Client: A methionine near the target's N-terminus lies against the framework of my nanobody. The target is a Ca2+-binding EF-hand superfamily protein from Streptomycetaceae.

Target: MPIMGAYTTRVLQLFDRLDADRSGEISVGDQRKGQTEAEKAVTADLIRHLVTAADANKDGRVSTNELLAYIERAAVGKRVDEMPAYLTATADAVFGLMDTDKSGKVDKAEFEQYLKAHNLNVGAEFSQLDRDGDGSLTKADLRTAMLHFLASPDPAPEQWLLALFTS

Starting nanobody: QVQLQESGGGLVQPGGSLRLSCAASGFTSGYTMYSWVRQAPGEGREWVSSIADDTGRTWYADSVKGRFTIARDNVKNTLYLLMDSLKSDDTAVYYCAKYEIDEYGTEHLYWGQGTQVTVSS

A model of the two together, with the target as the first chain:
Amino acid sequence: MPIMGAYTTRVLQLFDRLDADRSGEISVGDQRKGQTEAEKAVTADLIRHLVTAADANKDGRVSTNELLAYIERAAVGKRVDEMPAYLTATADAVFGLMDTDKSGKVDKAEFEQYLKAHNLNVGAEFSQLDRDGDGSLTKADLRTAMLHFLASPDPAPEQWLLALFTS
Amino acid sequence: QVQLQESGGGLVQPGGSLRLSCAASGFTSGYTMYSWVRQAPGEGREWVSSIADDTGRTWYADSVKGRFTIARDNVKNTLYLLMDSLKSDDTAVYYCAKYEIDEYGTEHLYWGQGTQVTVSS
């Protein structure tokens, strides 16, 4: 039974974007449009794992209620080290897309370059993700952002992660 | 500021119907989704239904699918929940909620004060 929080709306937005044919269910083949090949690989892997994990009746399809119930079980009220490994792997992969110089840190310029390259509104706030204010994002920051995006009952740094799934 | 006010709750017999309304104020310039949420005594808030403002797409919890209908009147800036075939398990305080991204890109979740629905013979 889903419990309402800001994550509920974010998951519904994700579902809406992934269910492009409006069937009411998503499946492994439902990623698309405007993405680089590296982004397609990241999103396809996430979708494959989400469908596999959330598909309670094993029909290869995931309804809205199945996805919400799964997210509630897997991520709501959890710490980052309690997330399923594929979610942290997805966050690390997103970090890798932004960390173009492979320094292990993403500065504001790299973050903003990534958002611009994906036609994202730069209103996504680097400072909200850069928790220690040192001018850099780390893998840990992205893992925290992924958890908050999926599972935080409160507003969180946010919809730029949705853009990975749309054009 | 966004303000939400529910109305239309009341006492109804099992099998009956009610229409809840939620008057919304405040302008929205970004993505917006409206939801109905309910809370029975001693329980957490349970998601009931949502509607995306831009597409009109709707979603329903399995417990209410086929019995409840969410709708929005953009002219009146009012959210509705049409509840049919009510059961005692539907007894709760019903809240409307508004999720929005504001003009600065910040995510917000606003709540109304709630309206009581009681299903009792």

Consultant: That is target Met4, which touches binder Val37 and Trp111, numbering sequentially along each chain. The structures and binding changes we discuss are computed predictions, not observations. Each variant alters the template, meaning the best nanobody so far.

Client: In CDR3, Ile101 rests against target Gln159. What does Ile101Val do?

Consultant: It ranks better and becomes the template. Valine keeps that contact, and binder Tyr99 gains a hydrogen bond to the same glutamine, perhaps because the shorter side chain leaves room.

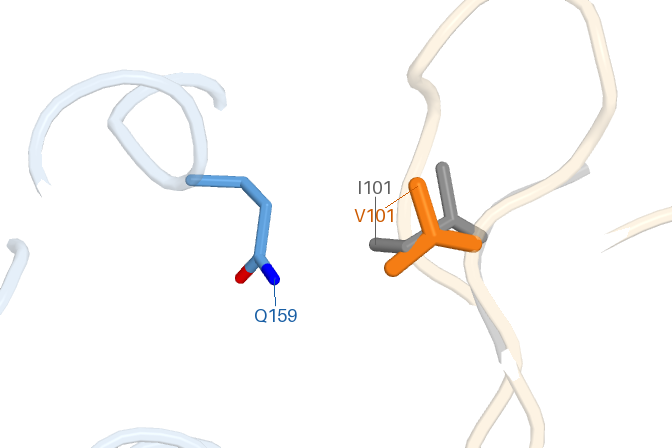
Ile101Val beside target Gln159, with the old side chain gray, the new one orange and target residues blue. In every panel, a dashed line is a polar contact in that particular model; the description keeps to bonds found in a majority of the models.

Client: Tyr99 touches target Thr9 and hydrogen-bonds to Gln13 and Gln159. How about Tyr99Ile?

Consultant: It scores far below the template, with no reliable pose. A branched aliphatic side chain may be unable to replace the flat ring.

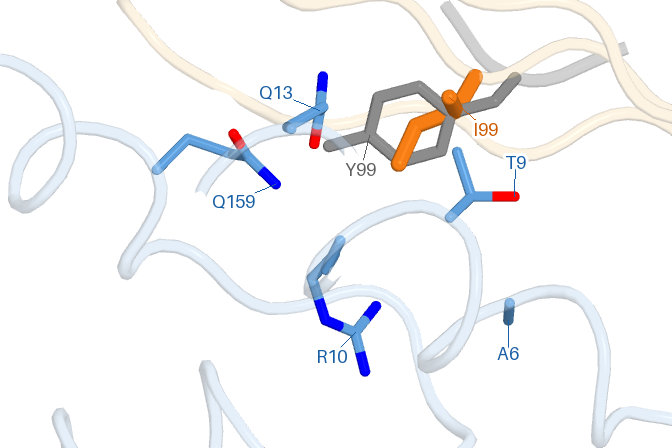
Tyr99Ile among target Ala6, Thr9, Arg10, Gln13 and Gln159.

Client: And Glu107Val? This CDR3 glutamate forms a salt bridge with target Arg10, touches Pro155 and hydrogen-bonds to the Ala156 backbone.

Consultant: Predicted affinity is far lower, and the pose is uncertain. Valine can make neither polar interaction, which probably explains the loss.

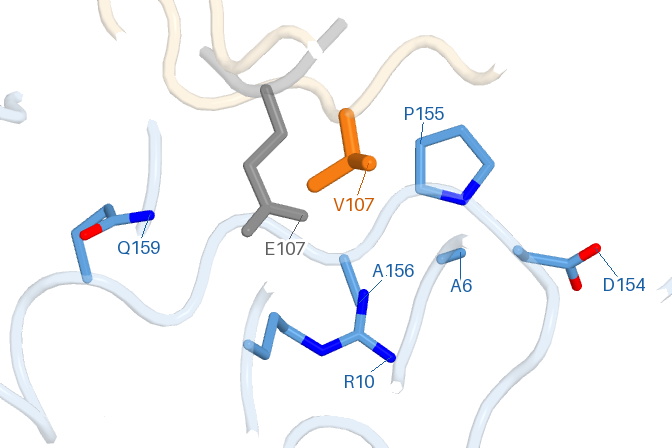
Glu107Val near target Arg10, Pro155 and Ala156.

Client: In CDR2, Arg57 forms salt bridges with target Asp16 and Asp19, while lying against the like-charged Arg22. What happens with Arg57Leu?

Consultant: That variant is a much poorer predicted binder and cannot be placed with confidence. Losing the salt bridges likely outweighs any relief from repulsion.

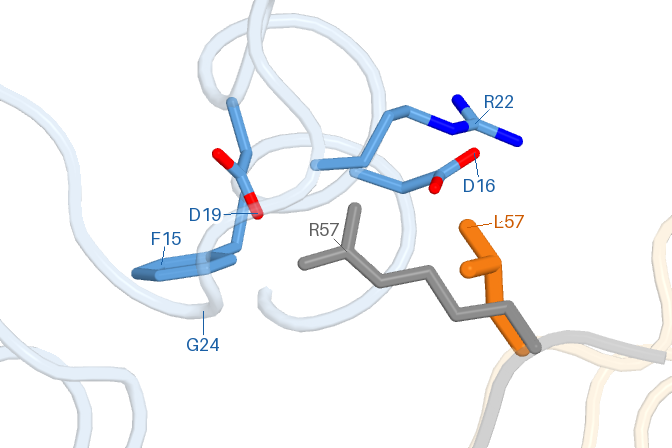
Arg57Leu near target Asp16, Asp19 and Arg22.

Client: What about Arg57Lys, facing those same aspartates?

Consultant: It too ranks far worse, without a dependable pose. Positive charge alone seems insufficient: arginine's longer reach and forked guanidinium group may be needed to engage both carboxylates.

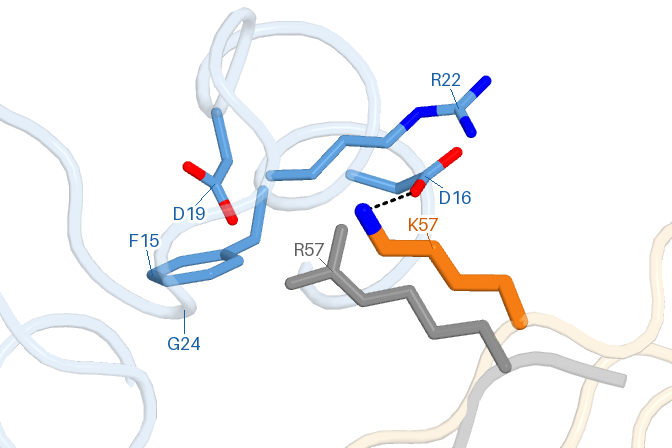
Arg57Lys near target Asp16, Asp19 and Arg22.

Client: Thr55, also in CDR2, only grazes target Arg22. How does Thr55Ser fare?

Consultant: It scores about level with the template, which stays. Serine makes no lasting target contact, suggesting that threonine's methyl group contributes little.

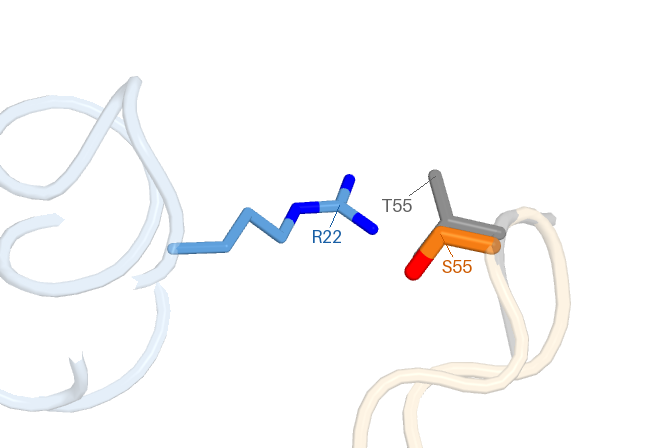
Thr55Ser beside target Arg22.

Client: And Thr55Ile, at that same glancing contact?

Consultant: By the model, it is far less likely to bind, and no trustworthy pose emerges. The faint contact does not explain this. Possibly the loop needs a small residue or a hydroxyl, both of which serine and threonine offer.

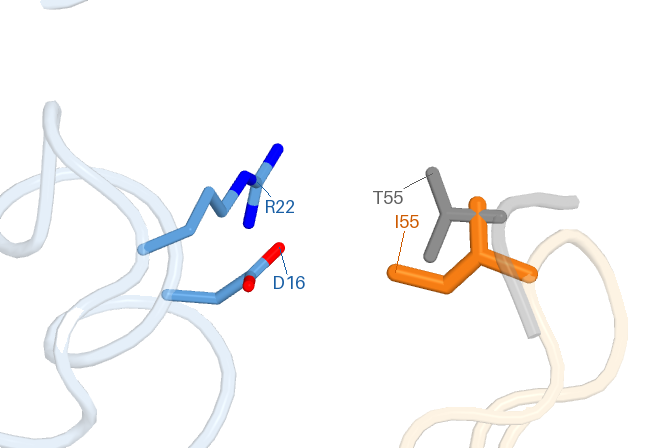
Thr55Ile near target Asp16 and Arg22.

Client: In CDR1, Tyr31 leans on target Gln13. What comes of Tyr31Glu?

Consultant: Predicted affinity is essentially unchanged, so the template keeps tyrosine. Glutamate hydrogen-bonds to target Gln13 and pairs with Arg17. Elsewhere, binder Trp47 gains a backbone hydrogen bond with target Pro2, and binder Leu109 meets target Pro155. These gains may merely offset the lost ring and the cost of stripping water from a charge.

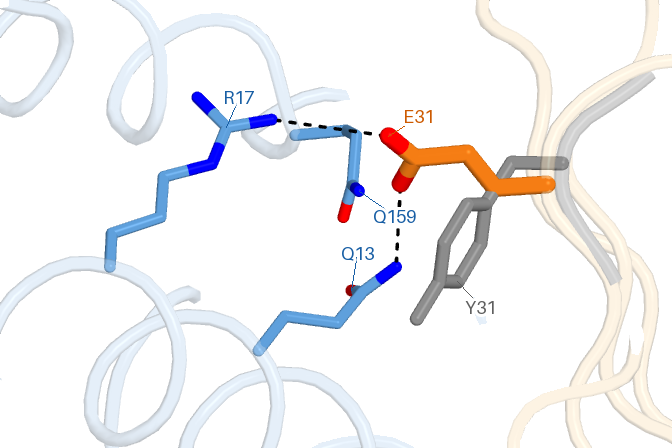
Tyr31Glu with target Gln13, Arg17 and Gln159.

Client: Trp59 in CDR2 covers target Leu12, Asp16 and Thr64. What about Trp59Asn?

Consultant: It ranks far worse. Asparagine still reaches target Leu12 and Thr64, and hydrogen-bonds to the threonine, but that apparently cannot replace a broad aromatic surface against the helices.

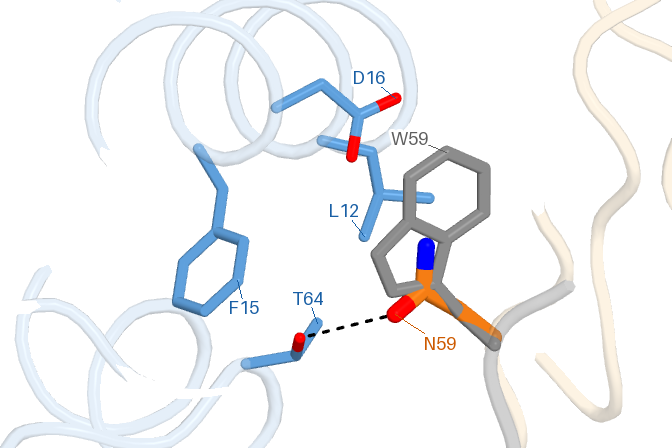
Trp59Asn among target Leu12, Phe15, Asp16 and Thr64.

Client: Gly105 in CDR3 just brushes target Glu125. How does Gly105Leu compare?

Consultant: It is a better predicted binder and becomes the template. Leucine nestles against target Leu120, Glu125, Gln159 and Trp160, while binder Tyr104 gains contact with target Asn121. It probably fills a partly hydrophobic space that glycine leaves empty.

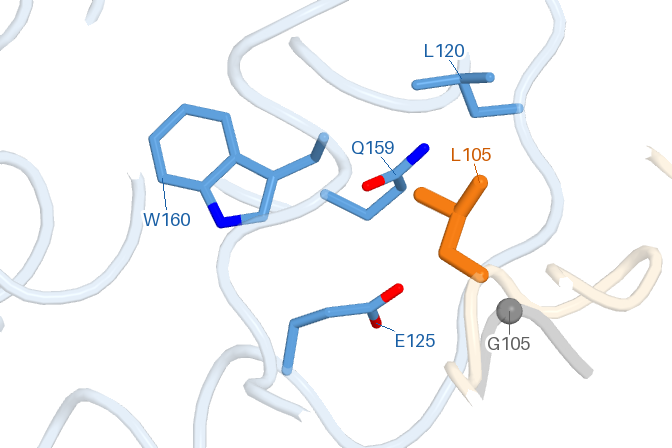
Gly105Leu among target Leu120, Glu125, Gln159 and Trp160.

Client: Further along CDR3, Leu109 sits against target Ala6. What does Leu109Glu do?

Consultant: It scores below the template. Glutamate only skims target Gly5, Ala6 and Pro155. That largely nonpolar patch offers no countercharge, so it likely suits leucine better. Binder Asp62 also loses its backbone hydrogen bond to target Asn65.

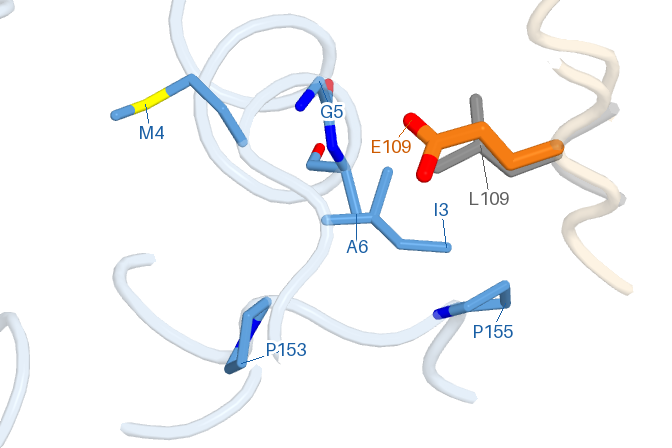
Leu109Glu near target Gly5, Ala6 and Pro155.

Client: Its neighbor in the binder, His108, has no consistent target contact. And His108Ser?

Consultant: The ranking hardly moves, and the template stays. Serine lightly touches target Pro155, apparently too little to matter.

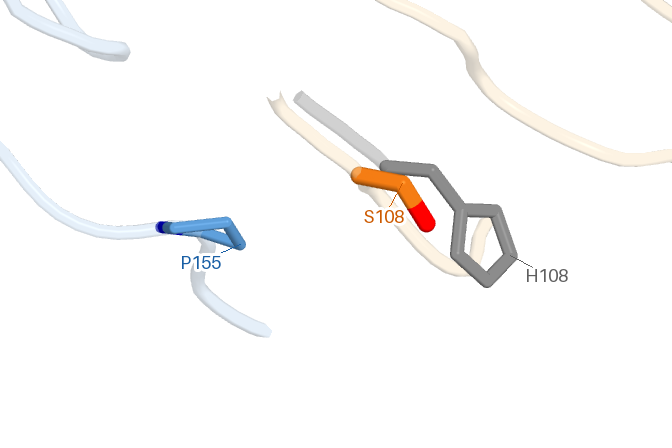
His108Ser beside target Pro155.

Client: What about Ala52Asn, Tyr99Phe and His108Ser together? Ala52 in CDR2 and His108 lack stable target contacts, while Tyr99 touches target Thr9 and hydrogen-bonds to Gln13 and Gln159.

Consultant: Predicted affinity is higher, and all three enter the template. Phe99 gives up those hydrogen bonds and lies against target Ala6 and Thr9. Asn52 grazes target Asp16, and Ser108 target Pro155. Binder Arg57 adds a hydrogen bond to the target's Asp19 backbone, and binder Glu107 now presses against target Ala156.

Given the isoleucine result, the ring at 99 seems to matter more than the hydroxyl. Still, no single mutation can take the credit: only His108Ser appears alone, and there it is neutral.

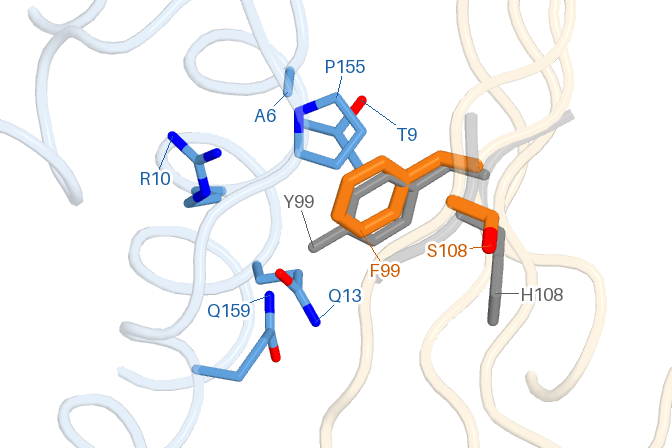
Tyr99Phe and His108Ser with target Ala6, Thr9, Gln13, Pro155 and Gln159.

Client: Binder Glu107 now hydrogen-bonds to target Gln159, besides engaging Arg10, Pro155 and Ala156. How does Glu107Leu do?

Consultant: It ranks far worse, with no convincing pose. Leucine is closer to glutamate in size than valine is, so the missing carboxylate is the likely problem in both.

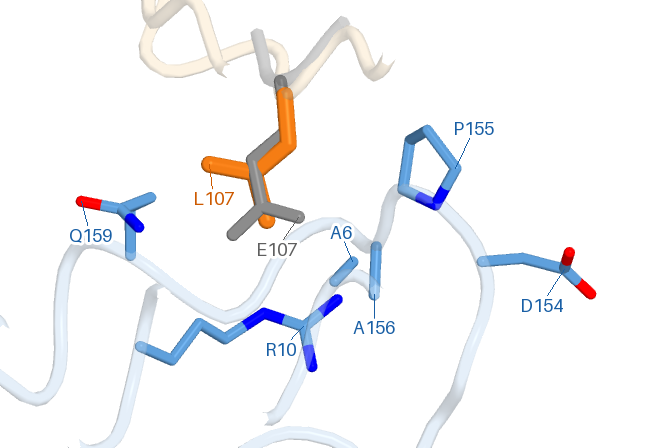
Glu107Leu laid onto the earlier design's pose, near target Arg10, Pro155, Ala156 and Gln159.

Client: And Thr55Tyr, Arg57Pro and Glu107Lys combined? On the target, the threonine brushes Arg22, the arginine bridges Asp16 and Asp19, and the glutamate pairs with Arg10.

Consultant: The model makes this variant much less likely to bind and cannot place it reliably. It removes both sets of salt bridges and would put a positive charge near target Arg10. Proline might also distort CDR2, but the individual effects cannot be separated.

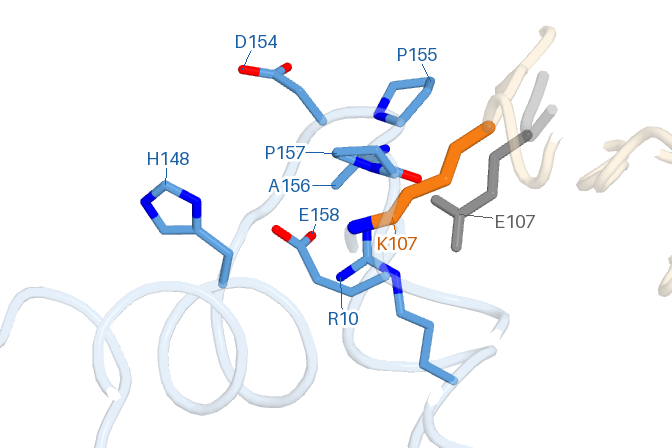
Glu107Lys laid onto the earlier design's pose, near target Arg10, Asp154, Pro155 and Ala156.

Client: What of Gly30Lys, Glu100Gln and Leu105Gly? Gly30 in CDR1 and Glu100 in CDR3 make no persistent target contact, while Leu105 meets target Leu120, Glu125, Gln159 and Trp160.

Consultant: It is a poorer predicted binder, so the template stands. Lys30 and Gln100 find no steady partner, Gly105 scarcely reaches target Glu125 and Gln159, and binder Glu107 loses its packing against target Ala156. Removing the leucine is the likeliest cause, given the Gly105Leu result, though the other mutations may contribute.

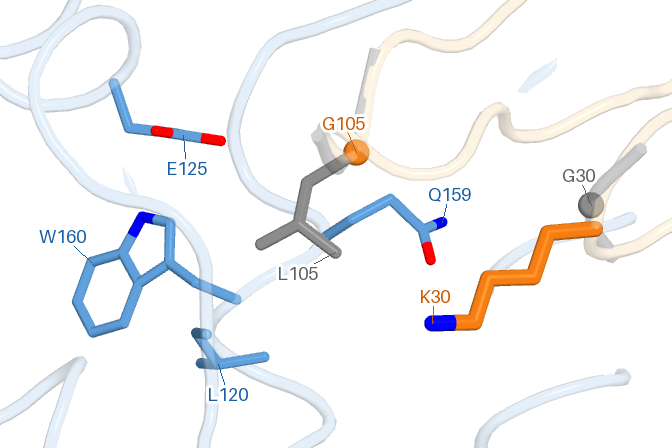
Leu105Gly and Gly30Lys, with target Leu120, Glu125, Gln159 and Trp160.

Client: Which design ranks best overall?

Consultant: The one carrying Ala52Asn, Tyr99Phe, Ile101Val, Gly105Leu and His108Ser. It scores far above the start, with a confidently predicted interface.

Its sequence: QVQLQESGGGLVQPGGSLRLSCAASGFTSGYTMYSWVRQAPGEGREWVSSINDDTGRTWYADSVKGRFTIARDNVKNTLYLLMDSLKSDDTAVYYCAKFEVDEYLTESLYWGQGTQVTVSS

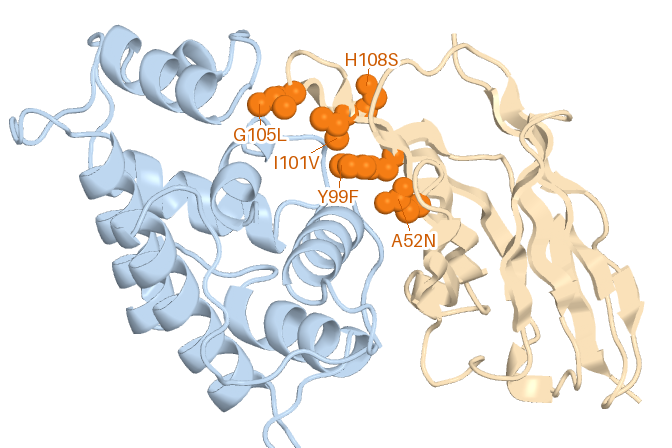
The whole final complex, with the target pale blue, the binder pale orange and side chains that differ from the start as orange spheres.

Client: So what does this target want from a binder?

Consultant: The predictions favor two charged anchors: arginine at binder position 57 for target Asp16 and Asp19, and glutamate at 107 for target Arg10. They also favor tryptophan at 59 over target Leu12, an aromatic ring at 99 against target Thr9, valine at 101 beside target Gln159, leucine at 105 by target Leu120 and Trp160, and leucine at 109 against target Ala6. The framework's Val37, Trp47 and Trp111 surround target Met4, although no variant tests them.

Binder positions 31 and 108 tolerate the substitutions tried, and 55 appears to need a small polar side chain. The predictions argue against replacing either anchor, even with lysine at 57, removing the rings at 59 or 99, adding hydrophobic bulk at 55, or placing a negative charge at 109.